The patch this binder covers on its target, Salivary lipocalin, is mostly β-strand, and it changes character along its length. One side is rich in lysine (Lys125, Lys143, Lys145). The middle is greasy, with Val107, Ile128, Ala130 and Val140. The far end has Tyr133, Leu134 and Phe139, and a neighbouring loop carries the acids Asp102 and Asp104. Every structure and every binding result below comes out of a model; nothing here has been measured.

Target sequence: MKFIPLLTLIFISKYAYPAEWISEATAKVTILKKLELPGGSTYSSFEVNGAGRDNTGKQSTAVCAGHRIDKNNKLKEQKIYCKSYISDGNEFSFMQIRKETDTDAGVGKSIILNGTGPYKKLANKECIYAVSYLKDHAFVTTKCKVSNNTFNSLKN

The binder is a 66-residue minibinder with a flexible N-terminal tail followed by two helices. Helix 1 runs across the strands, and helix 2 sits over the acidic loop and the nearby strand ends.

Starting binder: DDDSSDSSDSEEAYEMLKEAIQNVIKQFLEYILRTSNGGALEEDLKQFKKQSKQLLRQLEEFKASQ

The first candidate carries I21W and N23H, both on helix 1. Binder with I21W and N23H: predicted to be a far weaker hit than the current lead, which is still the starting design. There, the binder's Ile21 rests against the target's Val107, while Asn23 hydrogen-bonds to target Glu24 and Thr141. With both substitutions in, the model can't settle on a reliable arrangement, so there are no new contacts to interpret. Tryptophan is much larger than isoleucine and may not fit, but the pair was only tried together. The lead stays put.

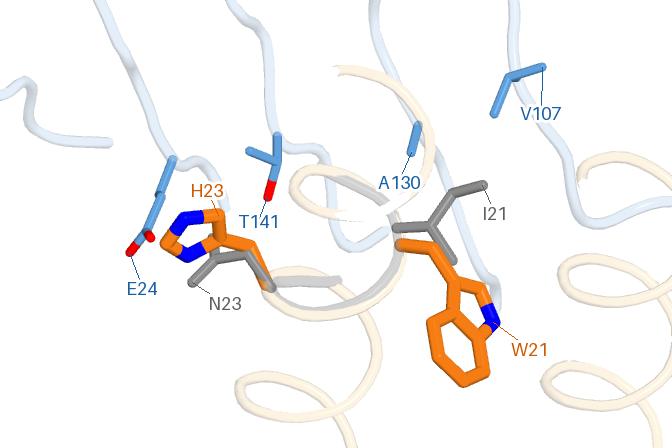
Close-up of I21W and N23H, old side chains in gray and new ones in orange, with the target's Glu24, Val107, Ala130 and Thr141 in blue. In every panel, a dashed line is a polar contact in that particular model; the text counts only contacts that most of the models share.

Next up is N23L with Q58K. If both were made, binding would probably be compromised, though less drastically than in the previous candidate. Leu23 still touches target Thr141 but gives up the hydrogen bonds to Glu24 and Thr141, as a side chain with no polar group must. On helix 2, Lys58 keeps the original glutamine's hydrogen bond to target Thr101 and loses the ones to the backbone of Ala105 and Val107. Either loss could matter, and the pair doesn't say which matters more. Neither substitution is kept.

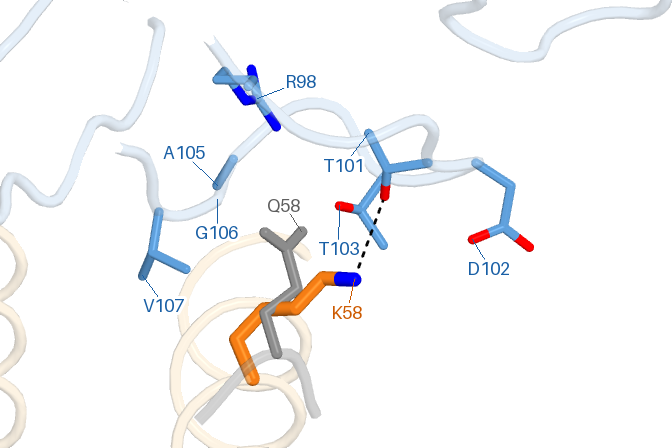
Close-up of Q58K beside the target's Arg98, Thr101, Asp102, Thr103, Ala105, Gly106 and Val107.

The third candidate moves to the tail with S5N and S7L. Its engagement with the target likely intensifies, and it becomes the current lead. Neither serine had a lasting contact with the target. Asn5 now hydrogen-bonds through its side chain to the backbone of target Asn124 and Glu126, and it lies against Lys125 and Glu126. Leu7 only grazes Glu126 and Ile128. The neighbouring Ser4 also picks up a hydrogen bond from its own backbone to Lys125. The longer, polar asparagine looks like the bigger contributor, but that's an inference, since the two arrived together. Both carry forward.

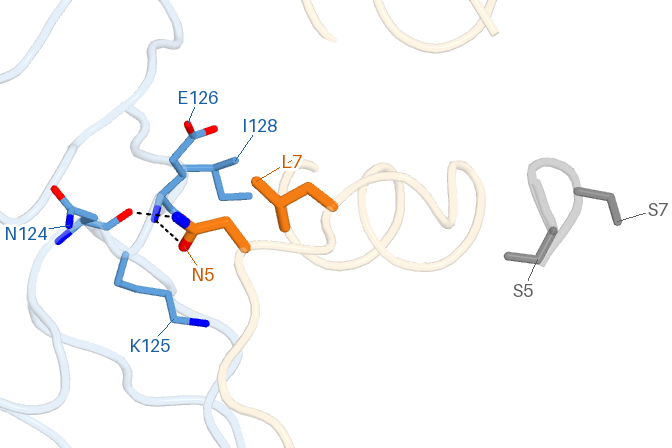
Close-up of S5N and S7L near the target's Asn124, Lys125, Glu126 and Ile128, with the old binder laid onto the new pose.

Q27Y and Q58Y put a tyrosine on each helix. Benchmarked against the current lead, this candidate is predicted to rank far lower for binding. In the lead, Gln27 hydrogen-bonds to target Thr141 and the backbone of Ala25 while resting on Glu24 and Phe139. Gln58 bonds to Thr101 and to the backbone of Ala105 and Val107. With two tyrosines the predicted complex is too uncertain to read. Bulky rings may simply not fit where slim, polar glutamines did. Both glutamines stay.

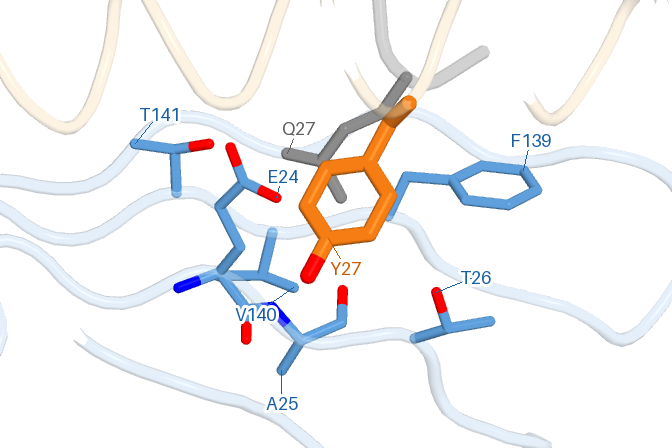
Close-up of Q27Y, the variant laid onto the earlier design's pose, near the target's Glu24, Ala25, Thr26, Phe139, Val140 and Thr141.

Now helix 2, with D44E and Q51M. The pair is predicted to severely compromise affinity for the target. The binder's Asp44 forms a salt bridge with target Lys135 and touches Leu134, while Gln51 hydrogen-bonds to the backbone of Tyr133 and packs against Asp104, Ala105 and Tyr133. Again the model offers no trustworthy pose. D44E preserves the charge, so the loss of glutamine's hydrogen-bonding group is the more natural suspect, though the pair leaves that unproven. The lead is unchanged.

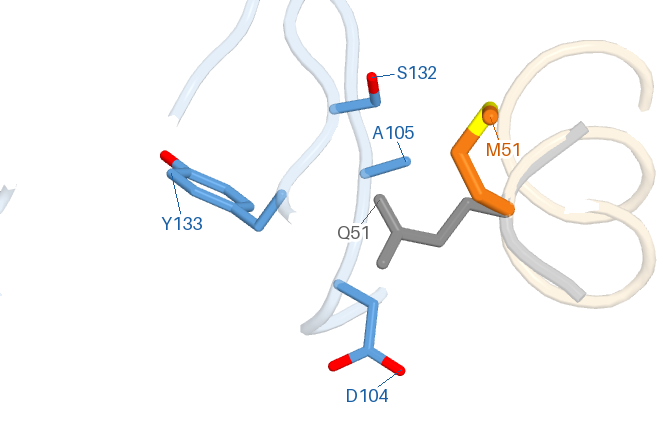
Close-up of Q51M with the target's Asp104, Ala105, Ser132 and Tyr133.

E19Y and Q27Y come next, both on helix 1. After these substitutions, the binder is expected to hold on to the target far more loosely than the current lead does. Glu19 had a salt bridge with target Lys143; Tyr19 turns to Glu24 instead, with a hydrogen bond and some packing. Tyr27 keeps only Phe139. The whole pose shifts: binder Glu12 now pairs with Lys143 but ends up close to the like-charged Glu20, and Asn5 loses its hydrogen bonds to the target backbone. Swapping an acid for a neutral ring beside a lysine probably costs something here. The lead stands.

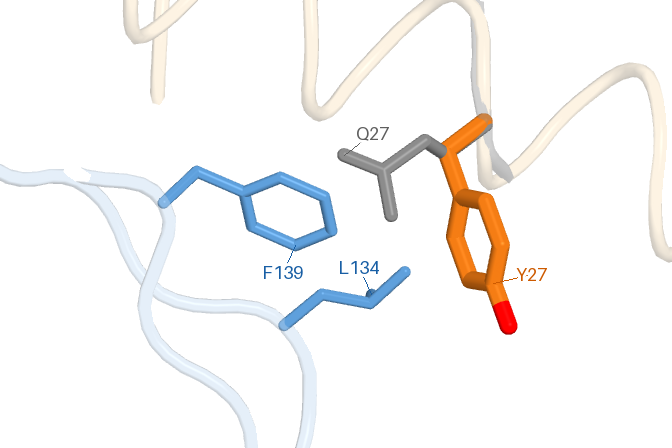
Close-up of Q27Y near the target's Leu134 and Phe139, with the old binder laid onto the new pose.

Two histidines follow on helix 2, Q54H and L55H. Binder with Q54H and L55H: a far weaker predicted hit than the current lead. On paper the contacts look respectable. His54 trades a hydrogen bond to the backbone of target Ala105 for one to Asp102, and His55 keeps Leu55's packing on Ala105 and Gly106 while adding hydrogen bonds to Ser132 and the backbone of Val131. Elsewhere, Gln27 loses its bond to the Ala25 backbone and Asp44 its salt bridge with Lys135. Those losses may contribute, but the contacts don't really explain so large a drop. Neither histidine is kept.

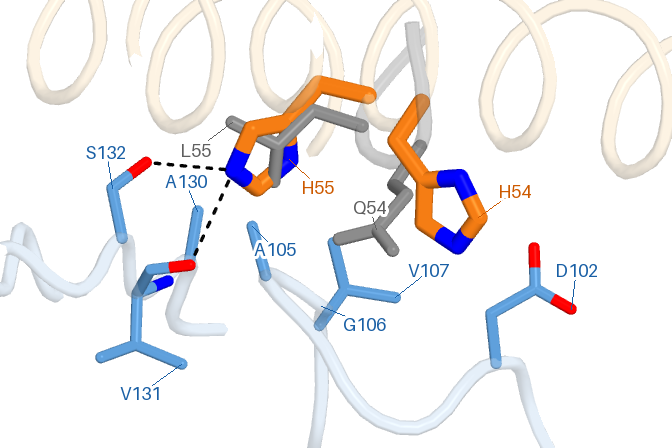
Close-up of Q54H and L55H with the target's Asp102, Ala105, Gly106, Val107, Ala130, Val131 and Ser132.

With E12D and Q54W, a shorter acid goes into helix 1 and a large ring into helix 2. If both were made, binding would probably be badly compromised. Asp12 holds the salt bridge to target Lys145 but loses the packing against it, which fits its shorter side chain. Trp54 still lies on Asp102, without glutamine's hydrogen bond to the Ala105 backbone. The tail also lets go, with Ser4 and Asn5 both losing their hydrogen bonds to the target. The lead remains as it was.

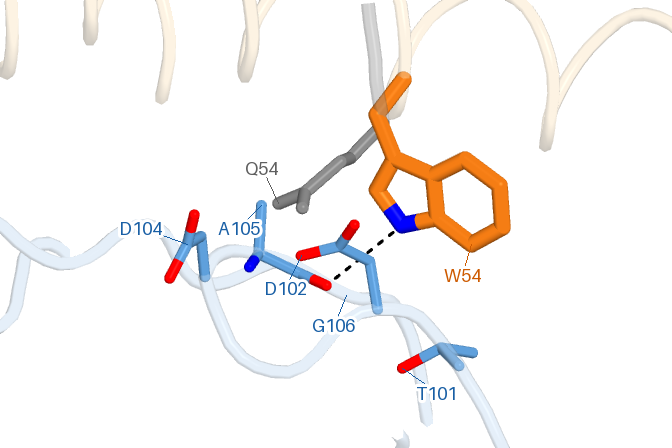
Close-up of Q54W near the target's Thr101, Asp102, Asp104, Ala105 and Gly106.

E12F and L55F test phenylalanine on both helices. This candidate's engagement with the target likely fades, by a plain rather than a huge margin. Phe12 touches target Pro18 and Lys145 but has no charge to offer the lysine, so the salt bridge is gone. Phe55 spreads over far more surface than leucine did, reaching Val107, Ala130, Val131 and Ser132 as well as Ala105 and Gly106. That extra contact evidently doesn't rescue the pair in the model, and the lost charge pairing is a reasonable suspect. Both are dropped.

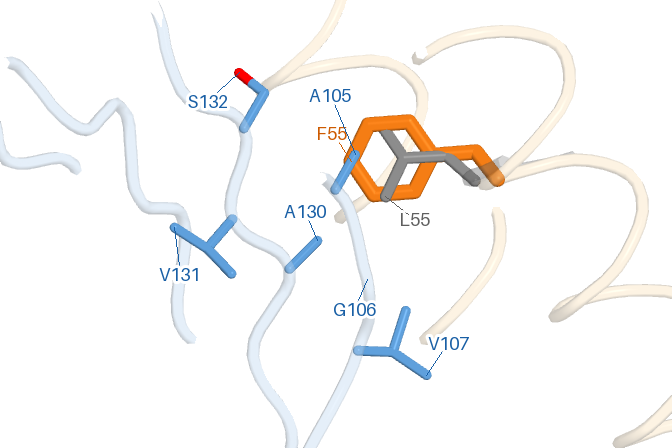
Close-up of L55F with the target's Ala105, Gly106, Val107, Ala130, Val131 and Ser132.

D3S in the tail is paired with A20L on helix 1. Benchmarked against the current lead, the candidate is predicted to rank far lower. Asp3 hydrogen-bonds to target Ser147 and Thr150, and Ser3 reaches nothing lasting. Leu20 gains packing on Ile128, Tyr129 and Thr142, beyond the Thr141 and Lys143 that alanine touched. Asp2 finds a salt bridge with Lys125, but Asn5 loses its contacts with Asn124 and Glu126. Leucine's bulk may be pushing the tail out of place, though D3S could be doing that too. No change to the lead.

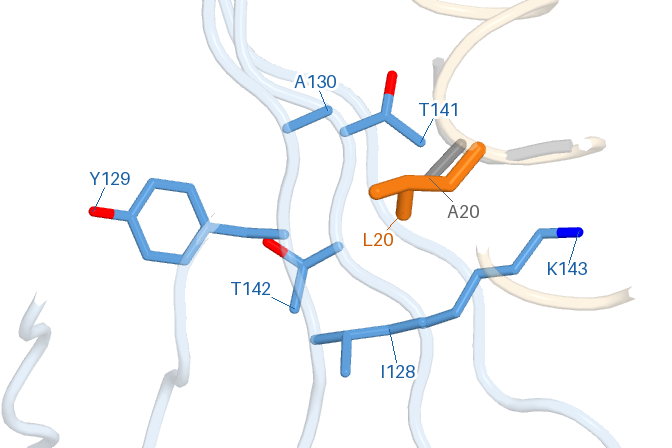
Close-up of A20L with the target's Ile128, Tyr129, Ala130, Thr141, Thr142 and Lys143.

L7I and M16I are both swaps between greasy side chains. The pair is predicted to strongly compromise affinity for the target. Ile7 actually touches target Glu126 and Ile128 more firmly than Leu7 does. Ile16 keeps Ile128 and Lys143 but no longer reaches Cys144 or Lys145, as expected of a shorter side chain than methionine. That loss points the right way, yet it seems small for such a large drop. Leu7 and Met16 stay.

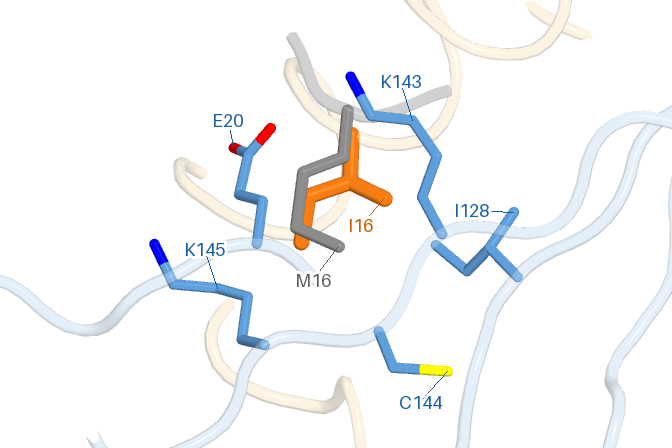
Close-up of M16I with the target's Glu20, Ile128, Lys143, Cys144 and Lys145.

K50V and Q51Y sit side by side on helix 2. After these substitutions, the binder is expected to hold on far more loosely than the current lead does. Lys50 has a salt bridge with target Asp104, which an uncharged valine can't form, and Gln51 has its hydrogen bond to the Tyr133 backbone. The model gives no dependable pose for the new pair, so what replaces those contacts is unknown. The lead keeps both original residues.

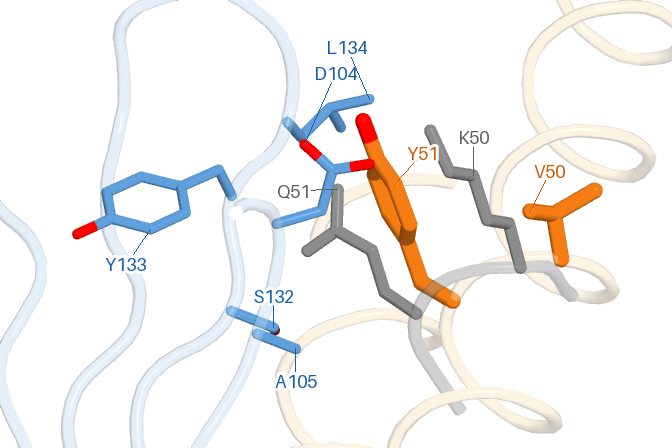
Close-up of K50V and Q51Y with the target's Asp104, Ala105, Ser132, Tyr133 and Leu134.

D3E and Q54R lengthen one side chain in the tail and one on helix 2. Binder with D3E and Q54R: a weaker predicted hit than the current lead. The contact list would suggest otherwise. Glu3 keeps the hydrogen bonds to target Ser147 and Thr150 and adds a salt bridge with Lys125, while Arg54 forms salt bridges with Asp102 and Asp104. What goes missing is Gln54's hydrogen bond to the Ala105 backbone. The contacts don't account for the result, which is a useful reminder that more salt bridges needn't mean a better prediction. Neither is adopted.

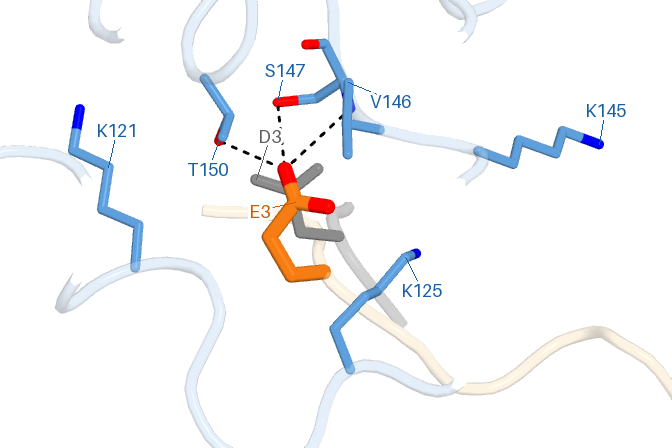
Close-up of D3E with the target's Lys121, Lys125, Lys145, Val146, Ser147 and Thr150.

V24Q and Q27V put a polar residue where a greasy one was, and the reverse. If both were made, binding would probably be heavily compromised. Val24 packs across target Ala130, Val131, Ser132, Val140 and Thr141. Gln24 keeps much of that and adds several hydrogen bonds, including to Ser132 and Thr141. Val27, though, keeps only Glu24, losing Phe139 and the hydrogen bonds to Thr141 and the Ala25 backbone. Placing a polar group against a largely greasy patch may also cost something. The lead is untouched.

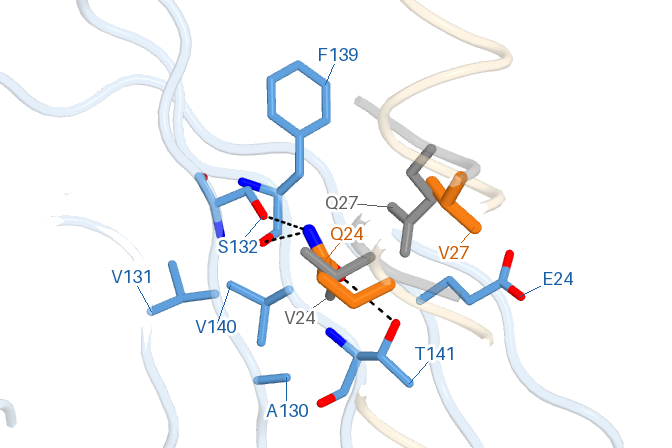
Close-up of V24Q and Q27V with the target's Glu24, Ala130, Val131, Ser132, Phe139, Val140 and Thr141.

I21T and Y31M trim two helix 1 contacts. This candidate's engagement with the target likely fades, and by a lot. Thr21 merely brushes target Val107 and Ala130, where isoleucine packed properly on Val107. Met31 holds Phe139 but loses Leu134. The tail suffers too, as Ser4 and Asn5 drop their hydrogen bonds. A smaller, more polar side chain probably fills the greasy spot at Val107 less well, though Y31M may share the blame. Both are rejected.

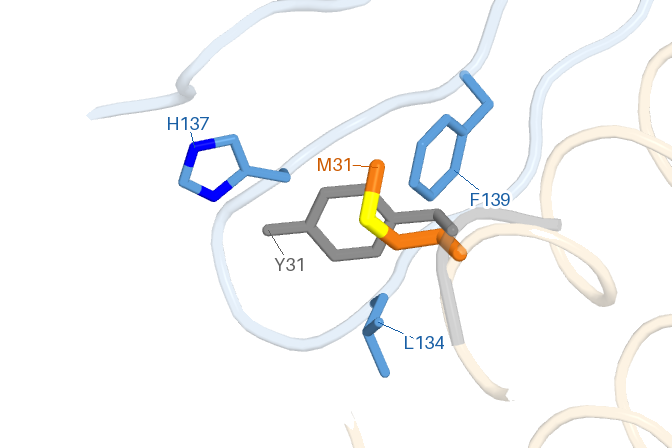
Close-up of Y31M with the target's Leu134, His137 and Phe139.

F28H on helix 1 comes with R57K on helix 2. Benchmarked against the current lead, this candidate is predicted to rank higher for binding, so it takes over as the lead. Phe28 packed on target Ser132, Tyr133, Leu134 and Phe139. His28 keeps the last two and gains a hydrogen bond to Ser132. Lys57 retains arginine's salt bridge with Asp102, while Lys50 loses its own with Asp104. An aromatic ring that can also hydrogen-bond plausibly suits this mixed spot, but the gain belongs to the pair. Both carry forward alongside S5N and S7L.

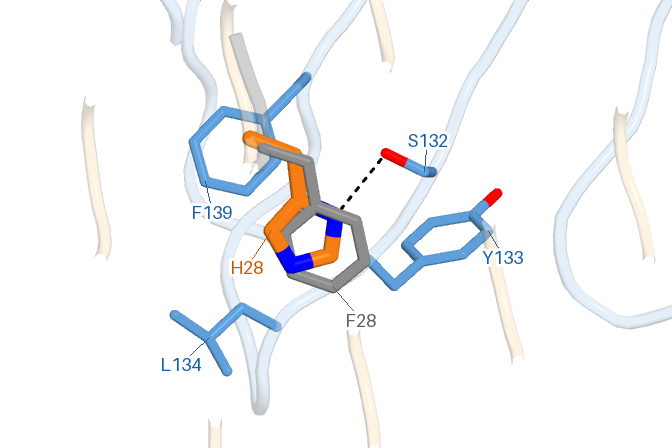
Close-up of F28H with the target's Ser132, Tyr133, Leu134 and Phe139.

E12L and Q27E alter the charge on helix 1 at two places. The pair is predicted to compromise affinity for the target severely. Leu12 packs on target Ile128 and Lys143 but has lost the salt bridge with Lys145. Glu27 makes no lasting contact at all, and the binder sits in a different pose. Adding a negative charge close to target Glu24 is likely unfavorable, which may be part of why the helix moves. The lead stays.

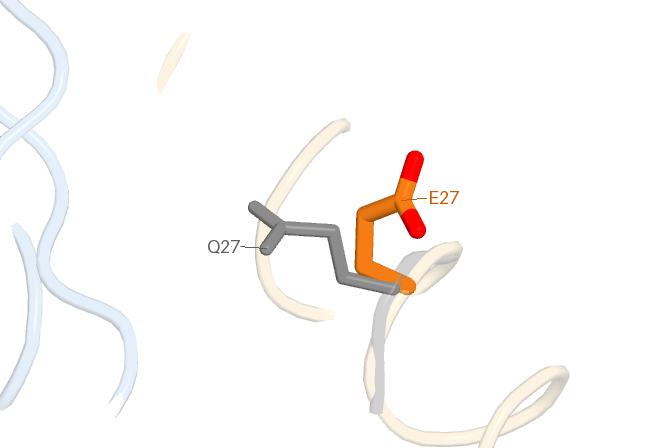
Close-up of Q27E with the old binder laid onto the new pose; no target residue is close enough to be drawn.

N37G, in the loop between the helices, is paired with Q51N. After these substitutions, the binder is expected to hold on about as tightly as the current lead does. Position 37 touches nothing before or after. Asn51 keeps a hydrogen bond to the target's Tyr133 backbone, gains one to Ser132, and bonds to the backbone of Asp104 rather than its side chain. Asparagine is shorter than glutamine but carries the same amide group, which fits the near-even result. With no clear gain, neither is carried forward.

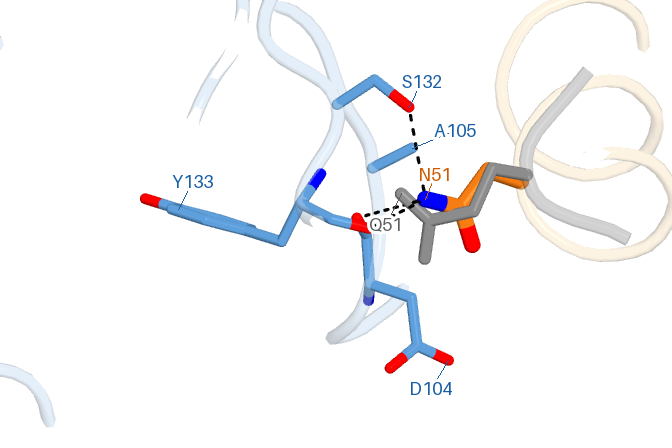
Close-up of Q51N with the target's Asp104, Ala105, Ser132 and Tyr133.

D6K in the tail goes with Q27N on helix 1. Binder with D6K and Q27N: a comparable predicted hit to the current lead. Asp6's backbone hydrogen bond to target Lys145 disappears, and Lys6 hardly meets Glu126. Asn27 has a single hydrogen bond, to Glu24, in place of glutamine's wider set. Asn5 swaps its side-chain hydrogen bonds for a backbone-to-backbone one with Glu126. Given those losses, the contacts don't explain why the prediction holds level. The lead isn't replaced.

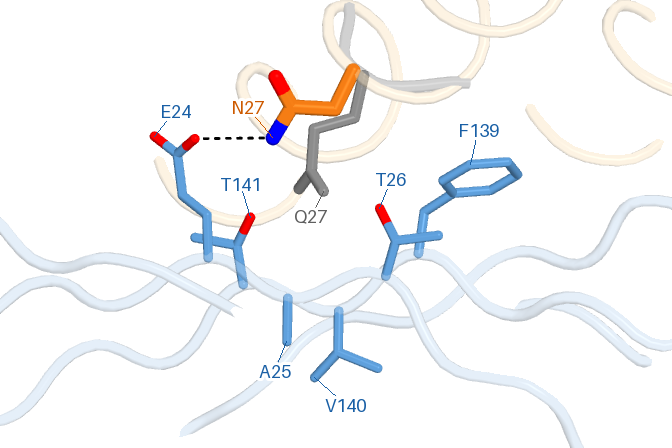
Close-up of Q27N with the target's Glu24, Ala25, Thr26, Phe139, Val140 and Thr141.

So the overall best is the starting design plus S5N, S7L, F28H and R57K, predicted to bind far better than the start.

Final binder: DDDSNDLSDSEEAYEMLKEAIQNVIKQHLEYILRTSNGGALEEDLKQFKKQSKQLLKQLEEFKASQ

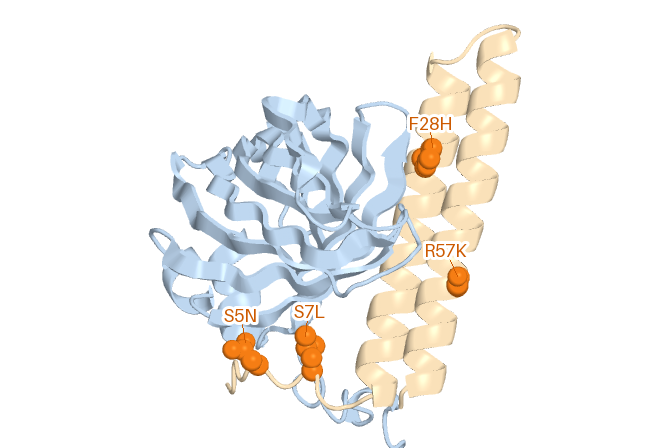
The whole final complex, target in pale blue and binder in pale orange, with the side chains that differ from the start shown as orange spheres.

As for what this target wants from a binder, the predictions favor matching each zone's chemistry without adding bulk. Against the lysines, keep acids: Glu12 for Lys145 and Glu19 for Lys143. Every replacement tried at either position ranked lower, even E12D, which kept its salt bridge, though always with a partner substitution. Over the greasy middle, keep Met16, Ile21 and Val24, with small Ala20 beside them. At the aromatic end, Tyr31 and a histidine at 28 look favorable.

Amide side chains carry much of the rest. Asn23, Gln27, Gln51, Gln54 and Gln58 all hydrogen-bond to the target in the final model. Tyrosine did badly at 27, 51 and 58, as did tryptophan at 54, while asparagine was tolerated at 27 and 51. By the acidic loop, a basic residue at 57 keeps its salt bridge with Asp102. In the tail, Asp3 and Asn5 reach polar groups that short serines miss.

The things to avoid are large rings in the glutamine positions, loss of the acids facing lysines, and judging a substitution by its number of contacts alone. Nearly all of this rests on paired substitutions, so single changes would be the best way to sort out which residue does what.